Researcher: The target is a Fis family transcriptional regulator from Microbacteriaceae: MRWDDLFDDLAGELQGALDDEAARRAVDEERLRVGRLTVRERLVALAESSSAPVSLQLSDGSIVAVRPKAFGSDWLSAELLAESGRARVCIVPTAGIASLVLSEEQLIASLREPAASGPGDLSGRLGLAFALRDLGRRRRQCEFVVTTGTIVGTIDRVARDHVDVAVHERGVARRARDVVAYRIIPLEDLRLVILAGD

The starting minibinder is: NDDDSSEPIMVIPSDDGSVLALVFRQRDPDDGEVSYWIYVIDRDLEVVKEVVLVGDYSLAEVADAARQAIAEVLQ

A model of the two together, with the target as the first chain:
């Protein structure tokens, strides 16, 4: 046997073994990464992969279809899709999501690594209360979906764990004489906040 | 659209970096009146103080109000 032939045979076997080991390490590293994913990260990855609607089961059992737009630390903004064909902007607290209802294609897309956020991405770190403060500062009329029904009104203030809503008729400005009630809503009870004016 | 288009007009850290003031300018949708909303947030991103200035203030006056709000939190 020539020395060159022997080394070629051994080099081929060694390269095959090294290629097999690299493939196994890559699979193991991917399993570790996937095991560390949060639900929020899976939603972000899904939204980055497609503009297709995502089906969310809310904690009251109802299912809504949304197109995610932006993500905060414990909430997302989205277009809420209705059978009427009108899309409305909504805020979805992640604590109000009971499950994600995904196709196999969406499941795979949700497992991708989402784009990295820099340390200065403050908007992605702000919580639900801050998002609600923005709506209140803008005096946006909203529908507040809670377990017991829907409240229509304007945010008067947001505190650490609740929101004050002045209840008034849809389409009527928040004036003192037009407010029919005041509701204090714990943030943990919000399932969906739908912005009026679509 | 509604939740990602609001940017603060000022971001003022405390000297020790323990809190941050975010300042927003808002025009009232009904009567056009300008107001400035100052949120002092801590390292946990919790709002620990809110100050609202209604009227036509200079940016220097608004920054002074934000620094005062920070000082009151740190007392």
């Amino acid at each position: 046997m020539r020395w060159d032939d022997l080394f070629d045979d051994l080099a081929g076997e060694l390269q095959g073994a090294l290629d097999d080991e690299a493939a196994r390490r890559a699979v193991d590293e991917e399993r570790l990464r996937v095991g560390r994913l949060t639900v929020r990260e899976r939603l972000v990855a899904l939204a980055e992969s497609s503009s297709a609607p995502v089906s969310l089961q809310l904690s009251d059992g109802s299912i809504v279809a949304v197109r995610p737009k932006a993500f905060g630390s414990d909430w997302l903004s989205a277009e809420l899709l209705a059978e009427s064909g009108r899309a409305r902007v909504c805020i979805v607290p992640t604590a109000g999501i009971a499950s994600l209802v995904l196709s196999e294609e969406q499941l795979i897309a949700s497992l991708r690594e989402p784009a990295a956020s820099g340390p200065g991405d403050l908007s992605g770190r702000l919580g639900l209360a801050f998002a609600l403060r923005d709506l209140g500062r803008r005096r946006r009329q909203c529908e507040f979906v809670v377990t017991t029904g829907t409240i229509v009104g304007t945010i008067d203030r947001v505190a650490r764990d609740h929101v004050d809503v002045a209840v008034h008729e849809r389409g009527v400005a928040r004036r003192a004489r037009d407010v029919v009630a005041y509701r204090i809503i714990p943030l943990e009870d919000l399932r969906l906040v739908i912005l009026a004016g679509d | 659209n509604d939740d990602d288009s609001s940017e603060p007009i000022m971001v003022i850290p405390s000297d020790d970096g323990s809190v941050l003031a975010l300042v927003f300018r808002q025009r009232d949708p009904d009567d056009g009146e300008v107001s400035y909303w100052i949120y002092v947030i801590d390292r946990d991103l919790e709002v620990v103080k809110e100050v609202v200035l209604v009227g036509d203030y200079s940016l220097a006056e608004v920054a002074d109000a934000a620094r005062q709000a920070i000082a009151e939190v740190l007392q």

All structures and binding changes here are computed, not measured.

The first trial is V47Y, at a binder loop valine resting against target F130 and R133. Does it compromise predicted binding?

Modeller: Yes, it does. No reliable bound arrangement emerges; tyrosine may be too bulky for the space valine fills. The starting design remains the baseline.

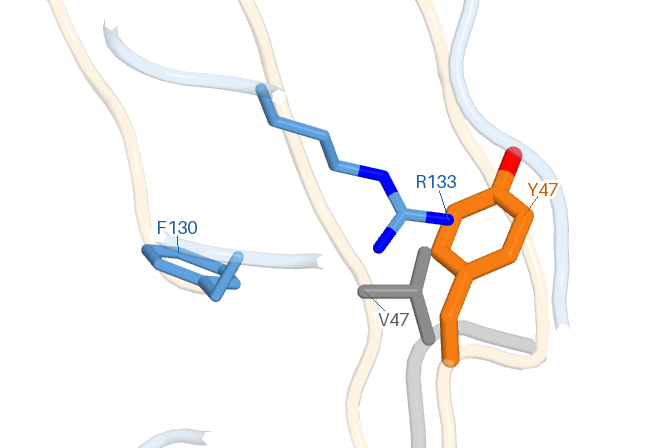
V47Y overlaid on the earlier pose, with the old side chain gray, the new one orange, and target F130 and R133 blue. These views use one predicted model apiece and draw its polar contacts as dashes; the text goes by what most predictions agree on, which may be fewer bonds.

Researcher: Binder I41, on strand 3, has no consistent target contact. What happens to binding with I41L?

Modeller: It likely goes up, so I41L joins the baseline. Leucine meets target F130, probably because branching farther from the backbone brings a methyl group to the ring.

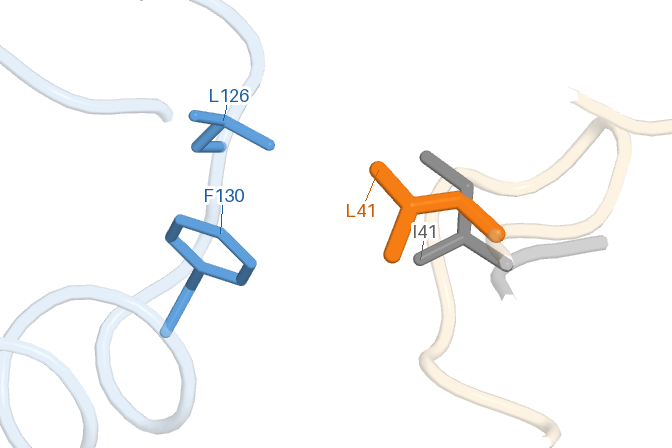
I41L with target L126 and F130.

Researcher: L41R replaces that leucine against target F130. What's the predicted effect on binding?

Modeller: Negative, and strongly so. The complex becomes uncertain. A charged side chain presumably suits this hydrophobic patch poorly, and leucine stays.

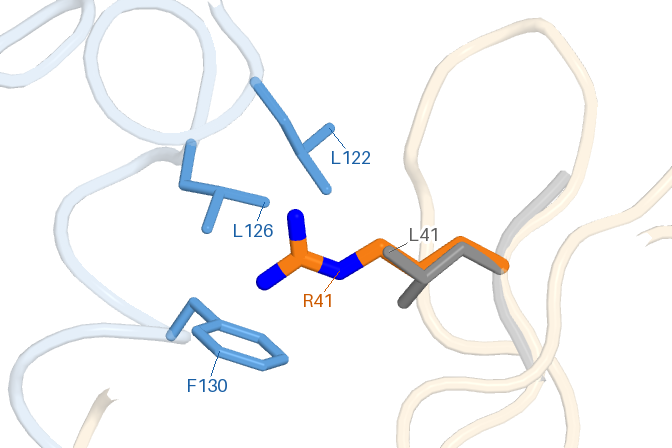
L41R overlaid on the earlier pose, with target L122, L126 and F130.

Researcher: Binder E50, on strand 4, grazes target R133. Is binding expected to be better with E50W?

Modeller: No, far worse, and the binder cannot be placed reliably. Losing a negative charge near arginine, adding a large ring, or both could be responsible.

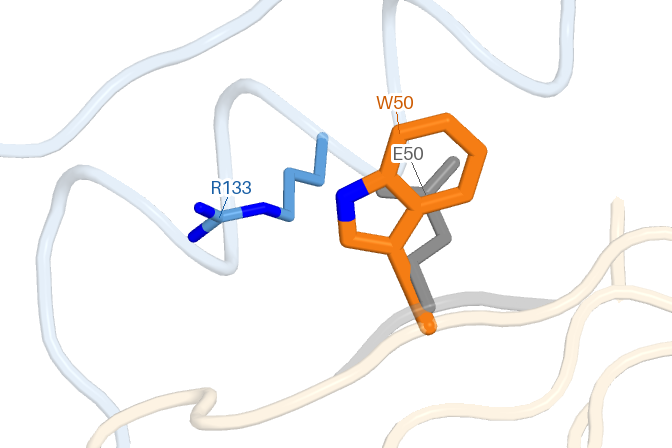
E50W overlaid on the earlier pose, with target R133.

Researcher: Binder S6, in helix 1, lightly brushes target D134 and R138. Does the S6D variant hold on as well?

Modeller: No, it is predicted to hold less well. Aspartate forms a salt bridge with target R138, and binder S5 gains a backbone hydrogen bond there, while binder P29 loses contact with target R139. These contacts don't readily explain the decline.

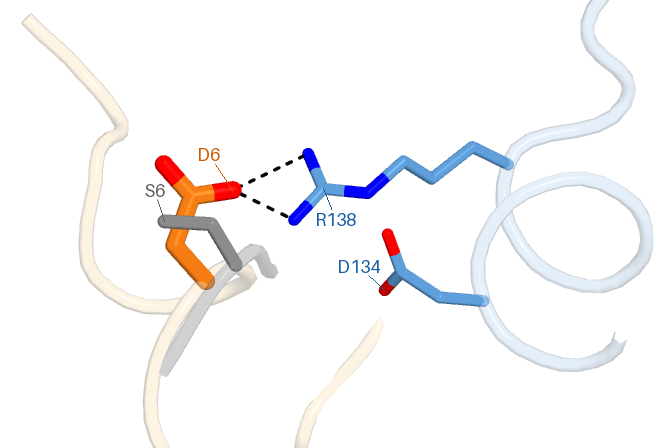
S6D with target D134 and R138.

Researcher: D3K+E50D changes binder D3 in helix 1, marginally touching target R138, and E50, grazing target R133. Does it weaken or strengthen the grip?

Modeller: It greatly weakens the predicted grip, leaving no dependable pose. Lysine might repel the arginine, and aspartate might be too short, but their effects can't be separated.

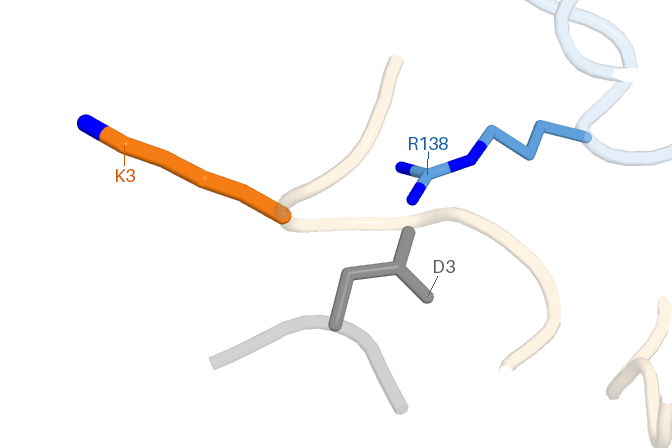
D3K overlaid on the earlier pose, with target R138.

Researcher: Does D3Q alone, at that same marginal contact with target R138, compromise predicted binding?

Modeller: No, it roughly matches the baseline, which keeps D3. Glutamine makes no lasting contact, suggesting that a negative charge is dispensable here.

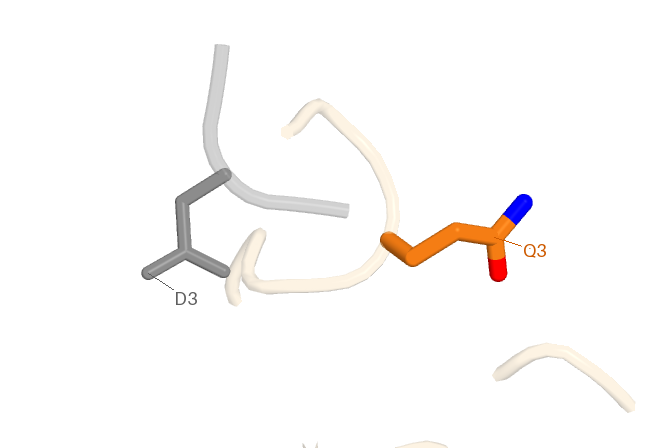
D3Q with the old binder overlaid on the new pose and no target residue close enough to draw.

Researcher: Binder S5, in helix 1, hydrogen-bonds to target R138 and, through its backbone, R137. Binder L22, on strand 2, lies against target L122 and F130. What happens to binding with S5Q+L22M?

Modeller: It likely goes up, and both substitutions are kept. Q5 retains only the backbone bond, M22 adds target L126 to leucine's contacts, and binder D2 gains a salt bridge with target R140. Flexible methionine may fit the hydrophobic patch better, though neither substitution is tested alone.

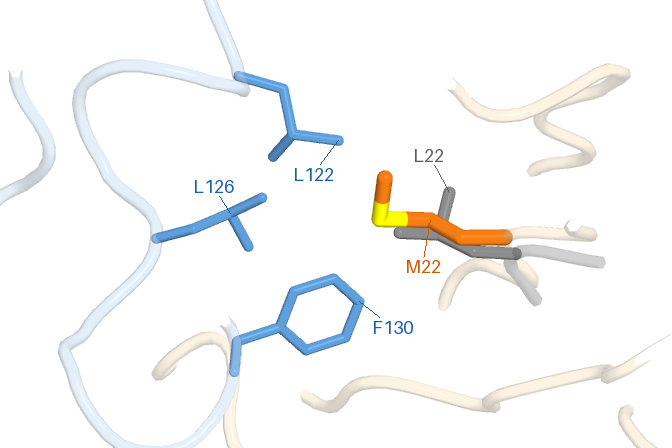
L22M with target L122, L126 and F130.

Researcher: Binder loop residue L45 nestles against target L122, R125 and L126. What's the predicted effect of L45G?

Modeller: Negative. Glycine only skims target R125, L126 and G127, and binder M22 loses target L126. The missing hydrophobic bulk probably outweighs a new hydrogen bond from binder Q26 to target R137.

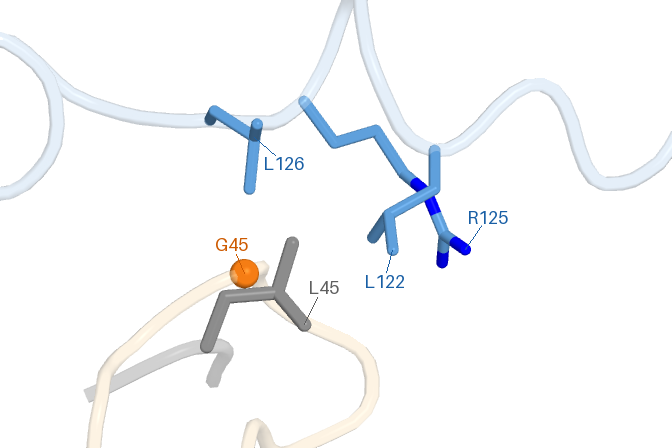
L45G with target L122, R125 and L126.

Researcher: Binder D28, on strand 2, forms a salt bridge with target R139. Is modelled binding better with D28Y?

Modeller: Yes, far better, and this becomes the baseline. Tyrosine lies against target R139 and hydrogen-bonds to the backbone of R137. Binder Q26 gains a hydrogen bond to target R137, while binder E33 and E50 pair with target R139 and R133, respectively. The salt bridges from binder D2 and D30 disappear, as does M22's contact with target L126. The ring plausibly supports the arginine while the hydroxyl anchors the neighbouring backbone.

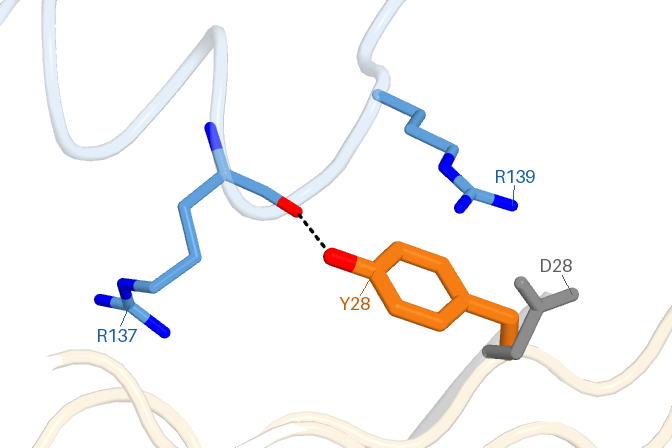
D28Y with target R137 and R139.

Researcher: Binder S6 now just brushes target R138. Does the S6G variant hold on as well?

Modeller: Yes, about as well in the prediction, and S6 stays. Glycine skims target D134, R137 and R138. Binder Q5 loses its backbone bond, apparently at little cost.

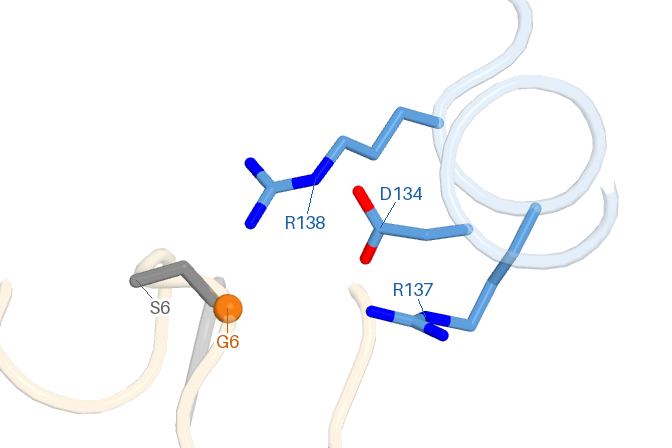
S6G with target D134, R137 and R138.

Researcher: On strand 2, binder Q26 contacts target R137 and R138, Y28 contacts target R139, and both hydrogen-bond to R137. Does Q26D+Y28N weaken or strengthen the grip?

Modeller: It sharply weakens the computed grip. D26 still touches target R137 and pairs with R139, which N28 also touches. But both hydrogen bonds vanish, along with binder Q5's backbone bond and E33's salt bridge. The shorter side chains probably cannot sustain this network, though either could dominate the loss.

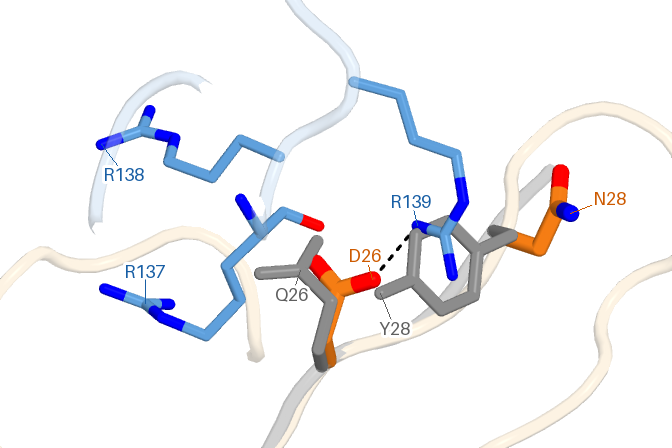
Q26D+Y28N with target R137, R138 and R139.

Researcher: Binder W37, on strand 3, leans on target R137, and V47 on target F130 and R133. Does W37D+V47E compromise predicted binding?

Modeller: Yes, severely, with no trustworthy pose. Together the acids remove nonpolar surface that charge attraction seemingly cannot replace.

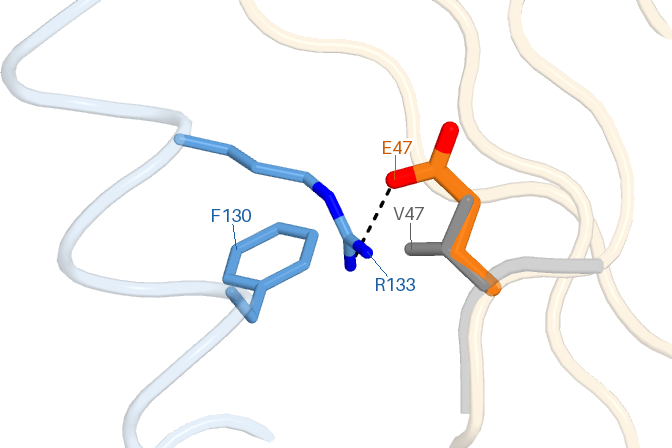
V47E with target F130 and R133.

Researcher: Binder L45 covers target L122, R125 and L126, while E50 pairs with target R133. What happens to binding with L45E+E50Q?

Modeller: It likely goes down. E45 keeps target R125 and L126 and adds a salt bridge to R125, but leaves L122, which binder L20 and M22 now touch. Q50 merely grazes target R133. Losing leucine, the original salt bridge, or both may be the cause.

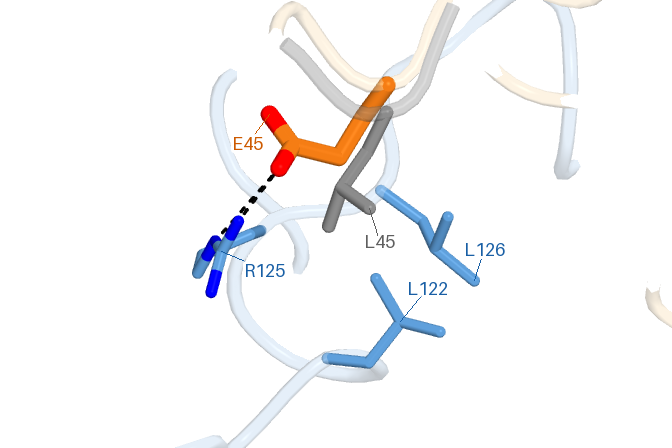
L45E with target L122, R125 and L126.

Researcher: Binder Y39, on strand 3, sits against target F130 and R133. What's the predicted effect of Y39H?

Modeller: Strongly negative. Histidine keeps only R133. Binder V47 also loses target F130, Q26 its hydrogen bond and E50 its salt bridge, although binder S6 and M22 gain contacts. The larger tyrosine ring probably helps seat its neighbours.

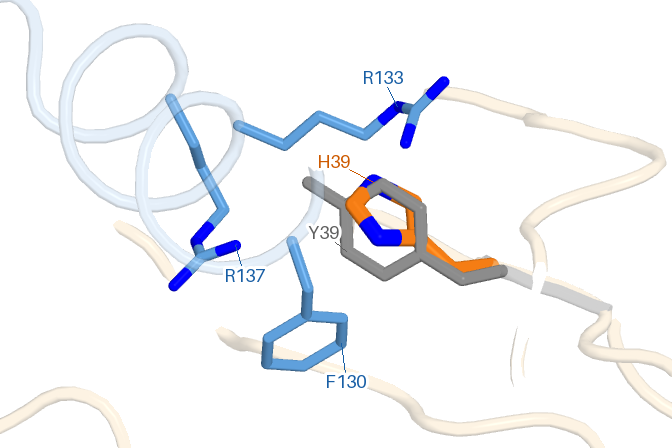
Y39H with target F130, R133 and R137.

Researcher: Binder E33, on strand 3, and E50 form salt bridges with target R139 and R133, respectively. Is predicted binding better with E33W+E50Q?

Modeller: No, far worse, and the binder's placement is unresolved. Removing both acids plausibly costs attraction to the arginines, though tryptophan's bulk could also matter.

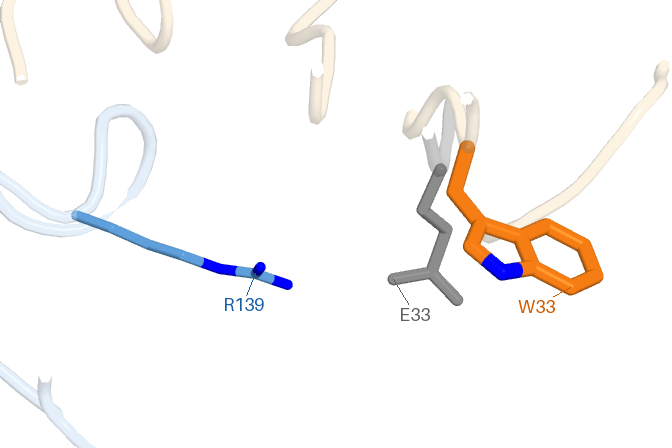
E33W overlaid on the earlier pose, with target R139.

Researcher: Binder D2, in helix 1, now scarcely reaches target R138. Does the D2Q variant hold on as well?

Modeller: Yes, it is expected to hold about as well, and D2 stays. Glutamine has no persistent contact, so this position appears peripheral.

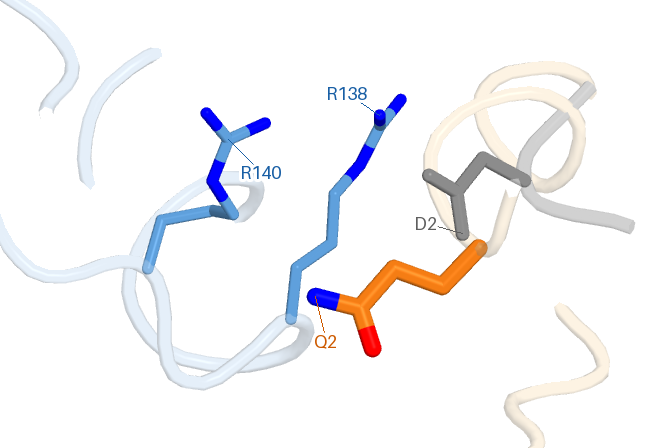
D2Q with target R138 and R140.

Researcher: Which design is best overall?

Modeller: The one carrying S5Q+L22M+D28Y+I41L, predicted to bind far better than the start: NDDDQSEPIMVIPSDDGSVLAMVFRQRYPDDGEVSYWIYVLDRDLEVVKEVVLVGDYSLAEVADAARQAIAEVLQ

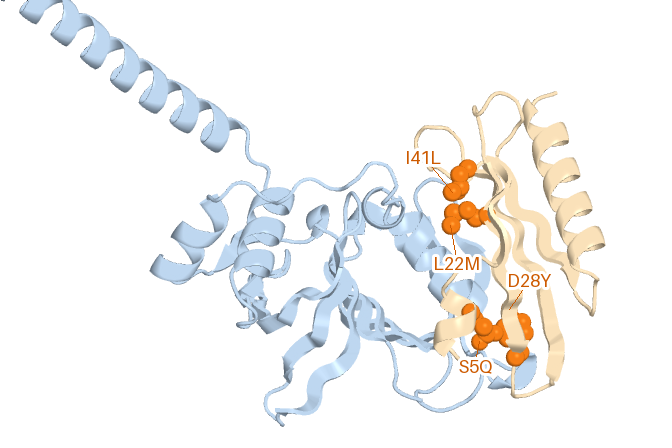
The final complex, with the target pale blue, the binder pale orange and the changed side chains as orange spheres.

Researcher: What does this target want from a binder?

Modeller: The predictions favor hydrophobic cover for target F130, supplied by binder M22, F24, Y39, L41 and a compact V47, with L45 against target L122, R125 and L126. Around target R137 to R139, they favor aromatic packing and hydrogen bonds, from binder F24, W37, Q26 and notably Y28. Acids complete the interface: binder D31 and E33 pair with target R139, and E50 with target R133.

They disfavor arginine at binder position 41, tyrosine at 47, shrinking Y39 or L45, and tryptophan at 50. The other substitutions at E50 also fare badly, though only tested in pairs. Helix 1 tolerates several uncharged replacements. Despite the target's many arginines, an added salt bridge is no guarantee of better predicted binding, especially when it comes at the expense of packing or hydrogen bonds.